Side-chain substitutions in a nanobody against a RelE/ParE family toxin

The target was a RelE/ParE family toxin from a type II toxin-antitoxin system, with this sequence: MRLVITRAATRDLAEIEAFIARDSASAARRFVLKLLDACEGLVDQPRAYAEVGVQNLRKRPFDDYLIFYRLSETVEIVRILHAARDWVRLLDPATD

The binder began as this nanobody: DVQLVESGGGLVQPGGSLRLSCAASGFTFSDYAMGWFRQAPGKEREFIGAILGNGGIAFYAVSEKGRFTISRDNSKNTLYLQMNSLRPEDTAVYYCAANRNIDGILIQPLYWGQGTLVTVSS

Here is the predicted structure of the unmutated complex.
């Protein structure tokens, strides 16, 4: 099963790395590597995490973040958002 | 003095396969994330996928349909792109790129190769 990433999730990763790098570049790199490792783990257990109920998405918690992904022939990483954000609104293309 | 040199491009028939190589020098290869991009005539440069320095899992653009595989050989300082089931739409100049961080590959690579032309035509 192949791991793919959306352009939106790519930007999410860049924002997370930049935010942490304000305090420590090495910590930011280490965190992003752990986050990507968590994404890789979805290939092995793609149905282990809760469905979101919209857009055929599932969510995996990782530290203070949620990894939103979709299953088909691939594991598709759709967004990676801080758990405290209004992610329900951010995921809904009809909102705002 | 960083250099990225792509090779392996050429003319291939639809349905064919091709393996591109990118030889890297001037930096510690295993410390850098590497990526592949392509640019068809009249189009913007398009991200294909990337692979981290430790040779872990590759990530691919959603538009990629499982026909391409990225790998690296850190002992040879070389990045690879295996392309299968090629179609005329895959005709483009293919570029390798490098950055220390994954976000740099995904947004703005630090180093670029000169590109290798792939033409898919009967």
């Amino acid at each position: 099963m192949r791991l793919v990433i959306t352009r939106a999730a790519t930007r999410d990763l860049a924002e997370i790395e930049a935010f942490i790098a304000r305090d420590s570049a090495s910590a930011a790199r280490r965190f992003v590597l752990k986050l990507l490792d968590a994404c890789e783990g979805l290939v092995d257990q793609p149905r282990a995490y809760a469905e979101v109920g919209v857009q055929n998405l599932r969510k995996r918690p990782f530290d203070d973040y949620l990894i939103f992904y979709r299953l088909s022939e691939t594991v598709e990483i759709v967004r990676i958002l801080h758990a405290a954000r209004d992610w329900v609104r951010l995921l809904d293309p009809a909102t705002d | 003095d960083v250099q990225l040199v792509e090779s392996g491009g050429g003319l291939v028939q639809p349905g064919g396969s091709l393996r591109l190589s990118c030889a890297a020098s001037g930096f510690t290869f295993s410390d850098y994330a590497m990526g592949w991009f392509r640019q068809a005539p009249g189009k913007e440069r398009e991200f294909i996928g990337a692979i981290l320095g430790n040779g872990g899992i590759a990530f691919y653009a959603v538009s990629e349909k499982g026909r391409f595989t990225i790998s690296r050989d850190n002992s040879k300082n070389t990045l690879y792109l295996q392309m299968n089931s090629l179609r005329p739409e895959d005709t483009a100049v293919y570029y390798c790129a490098a950055n220390r961080n994954i976000d740099g590959i995904l947004i703005q690579p630090l180093y670029w190769g000169q590109g290798t032309l792939v033409t898919v035509s009967s």

Every structure and binding outcome here was computed, and none was measured.

The first variant had lysine in place of Gly53 and serine in place of Ile57, both in the binder's CDR2 loop, numbering sequentially along the chain. The starting design had no reliable pose, so what the old residues touched was unknown. Carrying both substitutions, the binder was predicted to attach more firmly, and this variant became the baseline. Ser57 lay against the target's Glu40 and hydrogen-bonded to it, while Lys53 found no lasting partner. A hydroxyl plausibly suited that acidic neighbour better than a hydrocarbon did, though the two changes came together and neither could take the credit alone.

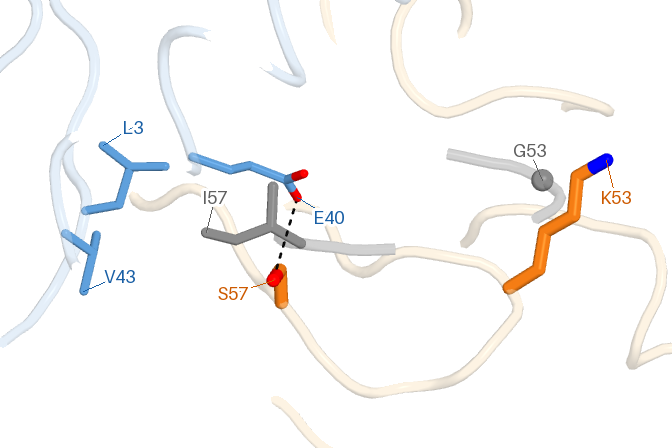
Lysine in place of Gly53 and serine in place of Ile57, with old side chains in gray, new ones in orange and the target's Leu3, Glu40 and Val43 in blue. Throughout, dashed lines are the polar contacts of just the one model drawn; a bond that most other predictions lack is treated as absent in the text.

Next came leucine in place of Phe59, a CDR2 residue that rested on the target's Leu3, Ile5, Leu36 and Cys39. This variant's predicted affinity was roughly maintained, and the baseline kept its phenylalanine. Leu59 touched the target's Leu3, Val4 and Ile5, and the binder's Val62 gained a backbone hydrogen bond with Ile5. Closer engagement of the target's strand may have offset the contact lost with its helix.

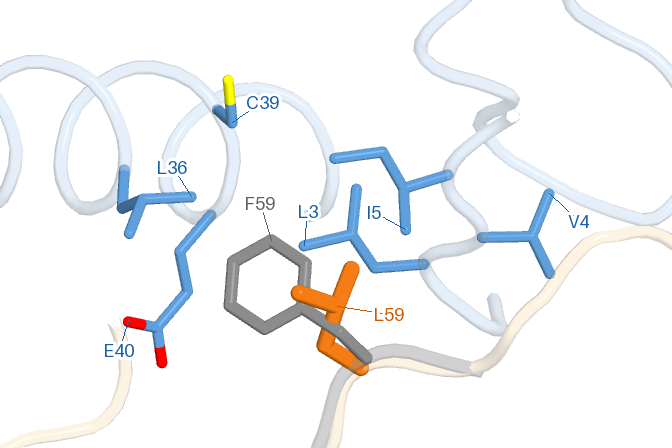
Leucine in place of Phe59, with the target's Leu3, Val4, Ile5, Leu36 and Cys39.

In the CDR3 loop, methionine went in place of Asn101, which lay against the target's Leu33. With methionine introduced, binding was expected to weaken. Met101 kept Leu33 and also reached the target's Arg29, while the binder's Asp103 shifted from Leu33 to the neighbouring Val32. The longer side chain may have nudged the loop out of its preferred position.

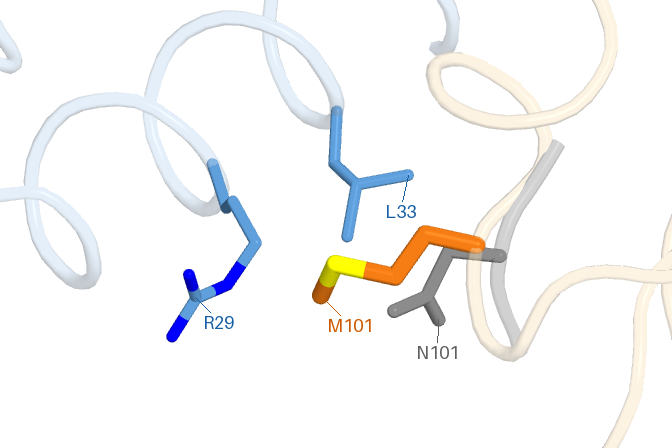
Methionine in place of Asn101, with the target's Arg29 and Leu33.

One position along, phenylalanine went in place of Ile102, which only grazed the target's Leu33 and Leu36. The prediction: likely a poorer binder than the baseline. The ring settled on Leu36, but the binder's Leu106 lost that partner and met the target's Thr10 instead. The binder's Asn101 and Asp103 both left Leu33. New contacts from Asn101 to the target's Arg29, and from the binder's Ser57 to Glu40, apparently did not make up for the rearrangement.

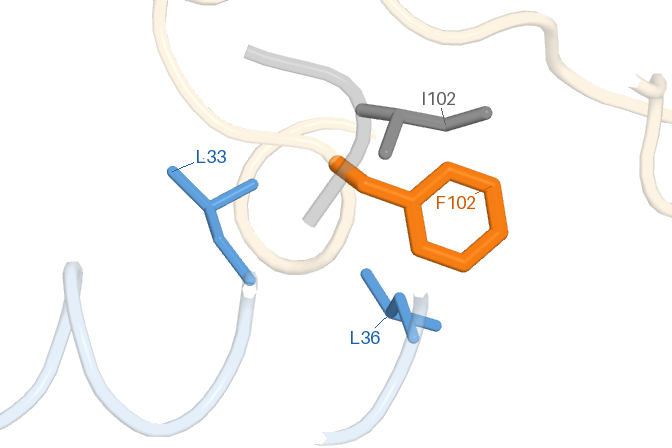
Phenylalanine in place of Ile102, with the target's Leu33 and Leu36.

A double substitution put tryptophan in place of both Asn101 and Asp103. Both old residues touched the target's Leu33, and Asp103 also sat near the like charge of the target's Glu17. In the model, binding moved sharply downward from the baseline. No dependable pose emerged. Two large rings may have overcrowded the loop, but their effects could not be separated.

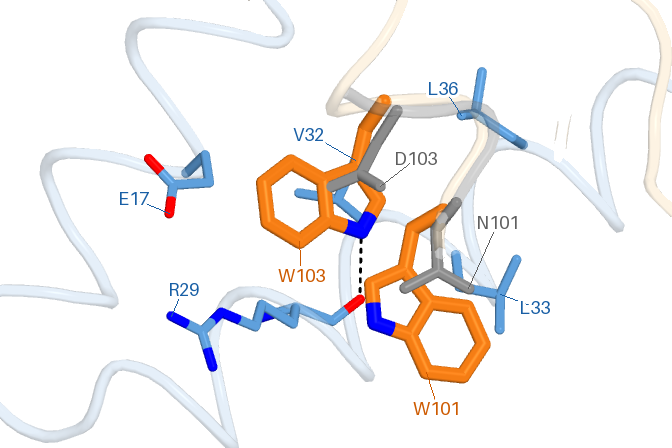
Tryptophan in place of Asn101 and Asp103, with the target's Glu17, Arg29, Val32, Leu33 and Leu36.

Back in CDR2, tyrosine went in place of Ala58, which just brushed the target's Leu3. Carrying tyrosine, the binder was predicted to attach far less firmly. It could not be placed on the target with confidence, and one possible reason was a lack of room for a ring beside the target's first strand.

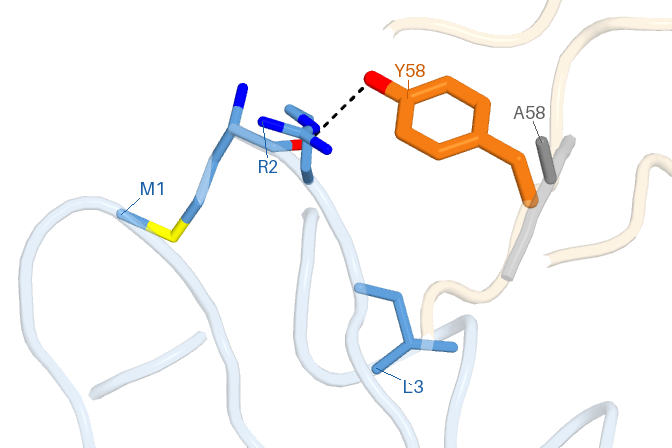
Tyrosine in place of Ala58, with the target's Met1, Arg2 and Leu3.

Then came tryptophan in place of Leu106, the CDR3 residue nestled against the target's Ile5 and Leu36. This variant's computed affinity decreased greatly, and its pose was uncertain. Leucine had bridged nonpolar side chains from a strand and a helix, in a space that probably could not take an indole ring.

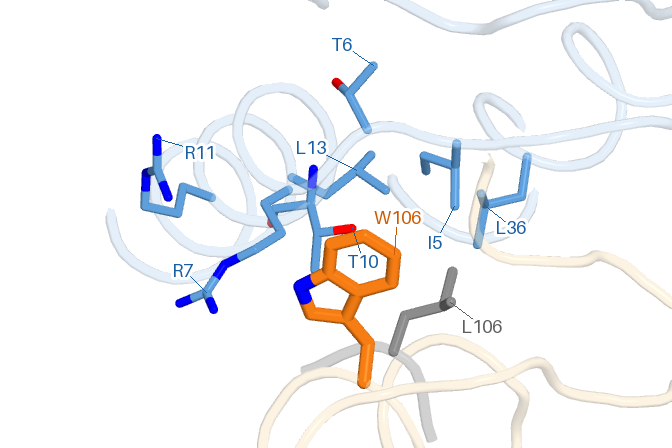
Tryptophan in place of Leu106, laid onto the baseline's pose, with the target's Ile5, Thr10, Leu13 and Leu36.

Another variant had serine in place of Leu52, a CDR2 residue in glancing contact with the target's Glu40. With serine introduced, binding was predicted to weaken. Ser52 made no persistent contact, although the binder's Ile102 and Asp103 picked up the target's Leu36 and Val32, respectively. Serine was probably too short to bring its hydroxyl to Glu40 from here.

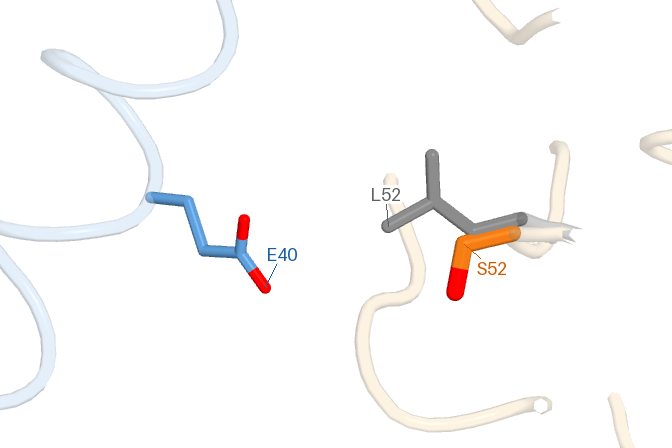
Serine in place of Leu52, with the target's Glu40.

Glycine then went in place of Ile107, which in CDR3 covered the target's Ala14. The model's verdict: likely a far poorer binder than the baseline. There was no trustworthy pose to inspect. Glycine removed a nonpolar side chain and gave the backbone more freedom, and either could have been costly.

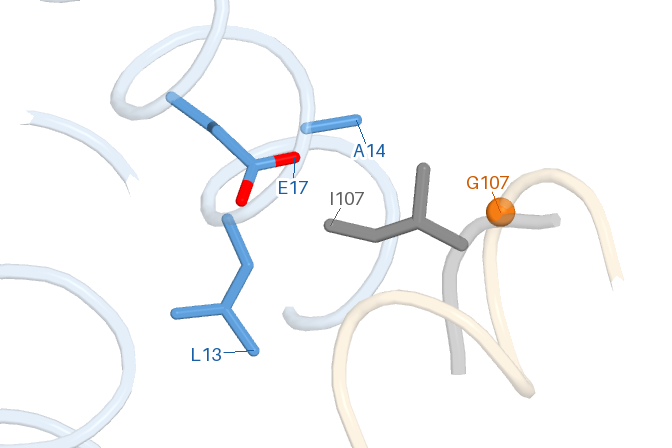
Glycine in place of Ile107, laid onto the baseline's pose, with the target's Leu13, Ala14 and Glu17.

The next substitution was threonine in place of Asp103, the residue that leaned on the target's Leu33 close to Glu17. Modelled binding moved steeply downward from the baseline, and the binder no longer had a clear pose. Removing an acid from beside another acid should have eased repulsion, so aspartate presumably contributed something the contacts did not reveal.

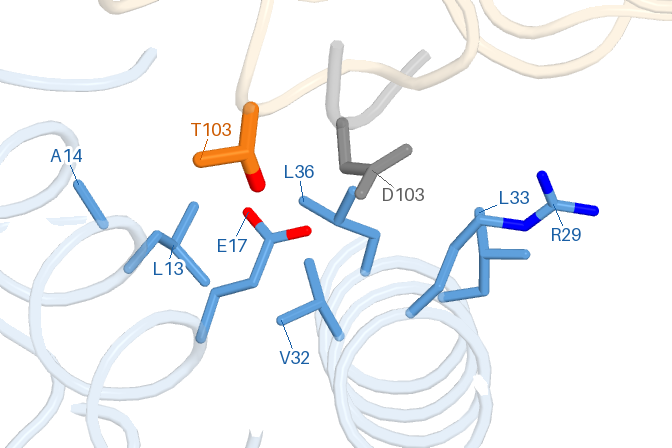
Threonine in place of Asp103, with the target's Glu17, Arg29, Val32 and Leu33.

Leucine was also tried in place of Asp103, again beside the target's Leu33 and Glu17. Carrying leucine, the binder was expected to attach less firmly. The loss was smaller than with threonine, but the pose was again unresolved. A greasy side chain beside Leu33 did not seem enough to replace the aspartate.

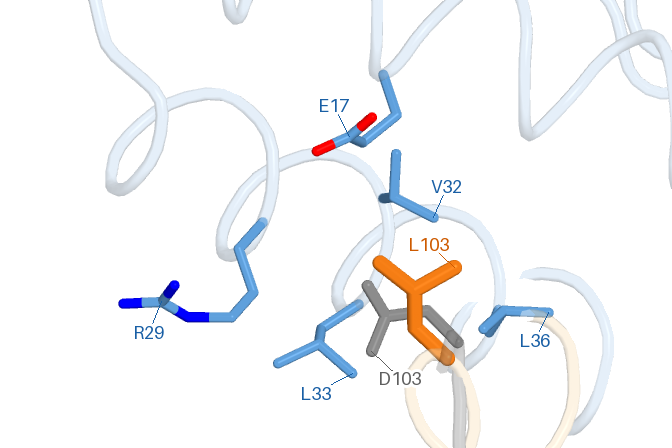
Leucine in place of Asp103, with the target's Glu17, Arg29, Val32 and Leu33.

In CDR2, arginine went in place of Leu52, which had only skimmed the target's Glu40. This variant's predicted affinity increased greatly, and it became the baseline, with Lys53 and Ser57 carried along. Arg52 lay against Glu40 and formed salt bridges with both it and the target's Asp37, although the binder's Ser57 lost its hydrogen bond to Glu40. Those acids sat about a helical turn apart, where a long, positively charged side chain could span them. That likely explained its advantage over leucine and serine, which had neither the charge nor the reach.

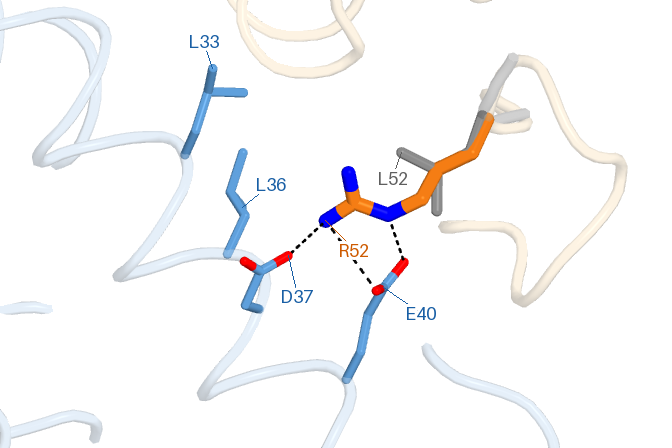
Arginine in place of Leu52, with the target's Leu33, Leu36, Asp37 and Glu40.

On this baseline, threonine again went in place of Asp103, which still touched the target's Leu33 near Glu17. With threonine introduced, binding was predicted to weaken severely. This time the pose could be read: Thr103 touched the target's Val32, and the binder's Ile107 lost contact with the target's Leu13 and Glu17. That suggested position 103 helped set how the rest of CDR3 lay on the target.

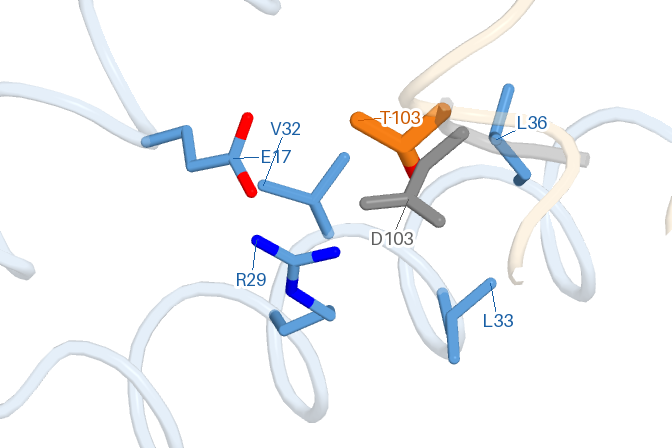
Threonine in place of Asp103, with the target's Glu17, Val32, Leu33 and Leu36.

Valine was then put in place of Ala58, which made only faint contact with the target's Leu3. The prediction: likely a better binder than the baseline, so valine was carried forward. Val58 still hardly touched Leu3, but the binder's Ser57 regained its hydrogen bond to the target's Glu40. The benefit may have been indirect, with a compact, branched residue steadying the local backbone where tyrosine had been too large.

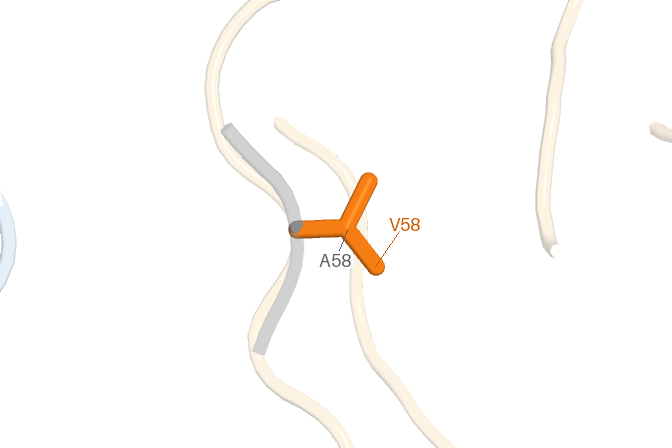
Valine in place of Ala58, with no target residue near enough to be drawn.

Arginine next went in place of Leu106, which sat against the target's Ile5 and Leu36. By the model, binding moved far downward from the baseline, leaving no convincing pose. A charge was probably unwelcome between those nonpolar residues, and arginine, like tryptophan, was also larger than leucine.

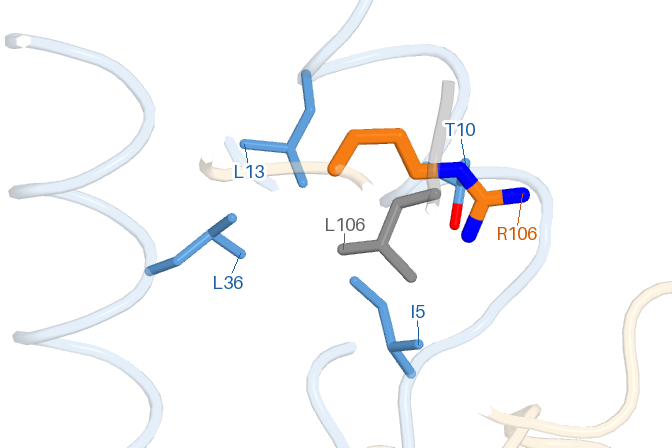
Arginine in place of Leu106, laid onto the baseline's pose, with the target's Ile5, Thr10, Leu13 and Leu36.

Another variant combined valine in place of Asn101 with tryptophan in place of Asp103, changing two residues that touched the target's Leu33. Carrying this pair, the binder was predicted to attach less firmly. Val101 kept Leu33, while Trp103 spread across the target's Thr10, Leu13, Ala14, Glu17, Arg29, Val32 and Leu36 and hydrogen-bonded to Glu17. Meanwhile, the binder's Ile107 lost Ala14 and Glu17. The ring may have gained its surface at Ile107's expense, although valine could have shared the blame.

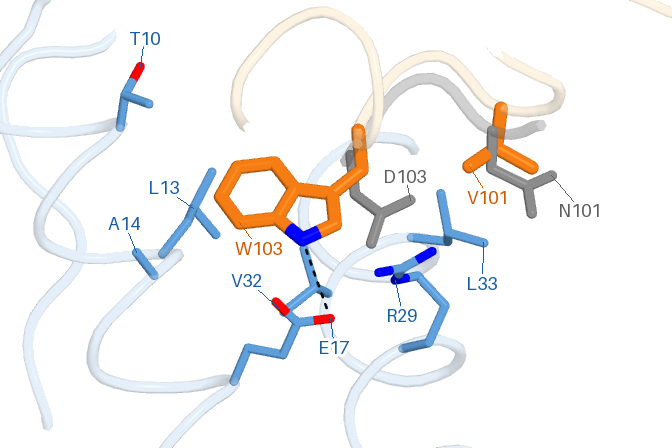
Valine in place of Asn101 and tryptophan in place of Asp103, with the target's Thr10, Leu13, Ala14, Glu17, Arg29, Val32 and Leu33.

Asparagine in place of Asp103 was then paired with threonine in place of Leu106. On the target, the aspartate had touched Leu33, and the leucine Ile5 and Leu36. This variant's modelled affinity decreased sharply, and it had no well-defined pose. Both positions had been sensitive on their own, so either substitution could have been responsible.

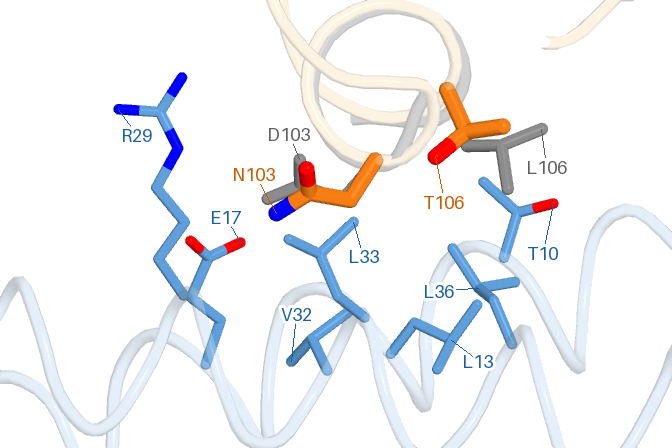
Asparagine in place of Asp103 and threonine in place of Leu106, with the target's Thr10, Leu13, Glu17, Leu33 and Leu36.

Leucine in place of Asp103 returned, now with Arg52 and Val58 in the binder, and with the aspartate still beside the target's Leu33 and Glu17. With leucine introduced, binding was expected to weaken. Leu103 touched the target's Val32 rather than Leu33, and the binder's Ile107 lost Glu17. As with threonine, the disturbance seemed to travel along the loop.

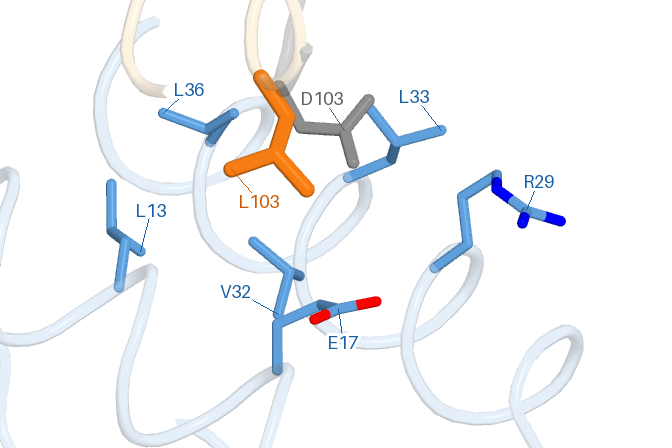
Leucine in place of Asp103, with the target's Leu13, Glu17, Val32 and Leu33.

The best design overall carried Arg52, Lys53, Ser57 and Val58. It had a confidently modelled interface and was predicted to bind far better than the start. Its sequence was: DVQLVESGGGLVQPGGSLRLSCAASGFTFSDYAMGWFRQAPGKEREFIGAIRKNGGSVFYAVSEKGRFTISRDNSKNTLYLQMNSLRPEDTAVYYCAANRNIDGILIQPLYWGQGTLVTVSS

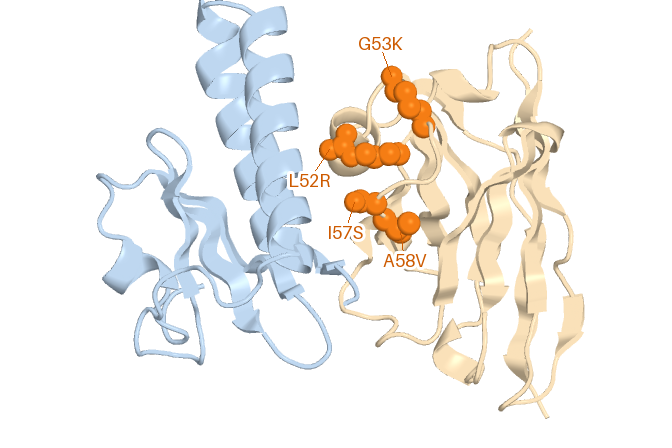
The whole final complex, with the target in pale blue, the binder in pale orange and the side chains that differ from the start as orange spheres.

So what did this target want from a binder? In CDR2, the predictions favored a long, positive side chain at 52, facing the target's Asp37 and Glu40. Serine at 57 also bonded to Glu40, though it was never tested apart from Lys53. Position 58 did best with compact valine, and 59 accepted either phenylalanine or leucine against the target's Leu3 and Ile5. The binder's framework, never varied, also carried part of the interface. Its Tyr60 paired backbones with the target's Leu3 and Ile5, its Val62 rested on the target's Val4, Thr6 and Glu76, and its Glu64 and Phe68 held the target's Arg2 by a salt bridge and a backbone hydrogen bond.

In CDR3, the predictions favored medium-sized aliphatic side chains at 102, 106 and 107, with Leu106 on the target's Ile5 and Leu36, and Ile107 on its Ala14 and Glu17. They also favored keeping the small, polar Asn101 and Asp103 against the target's Leu33, despite the like charge near the aspartate. They weighed against aromatic rings at 58, 102 and 106, arginine at 106, glycine at 107 and every variant that replaced Asp103. Added contact in this loop brought no predicted gain when it displaced neighbours from the contacts they already had.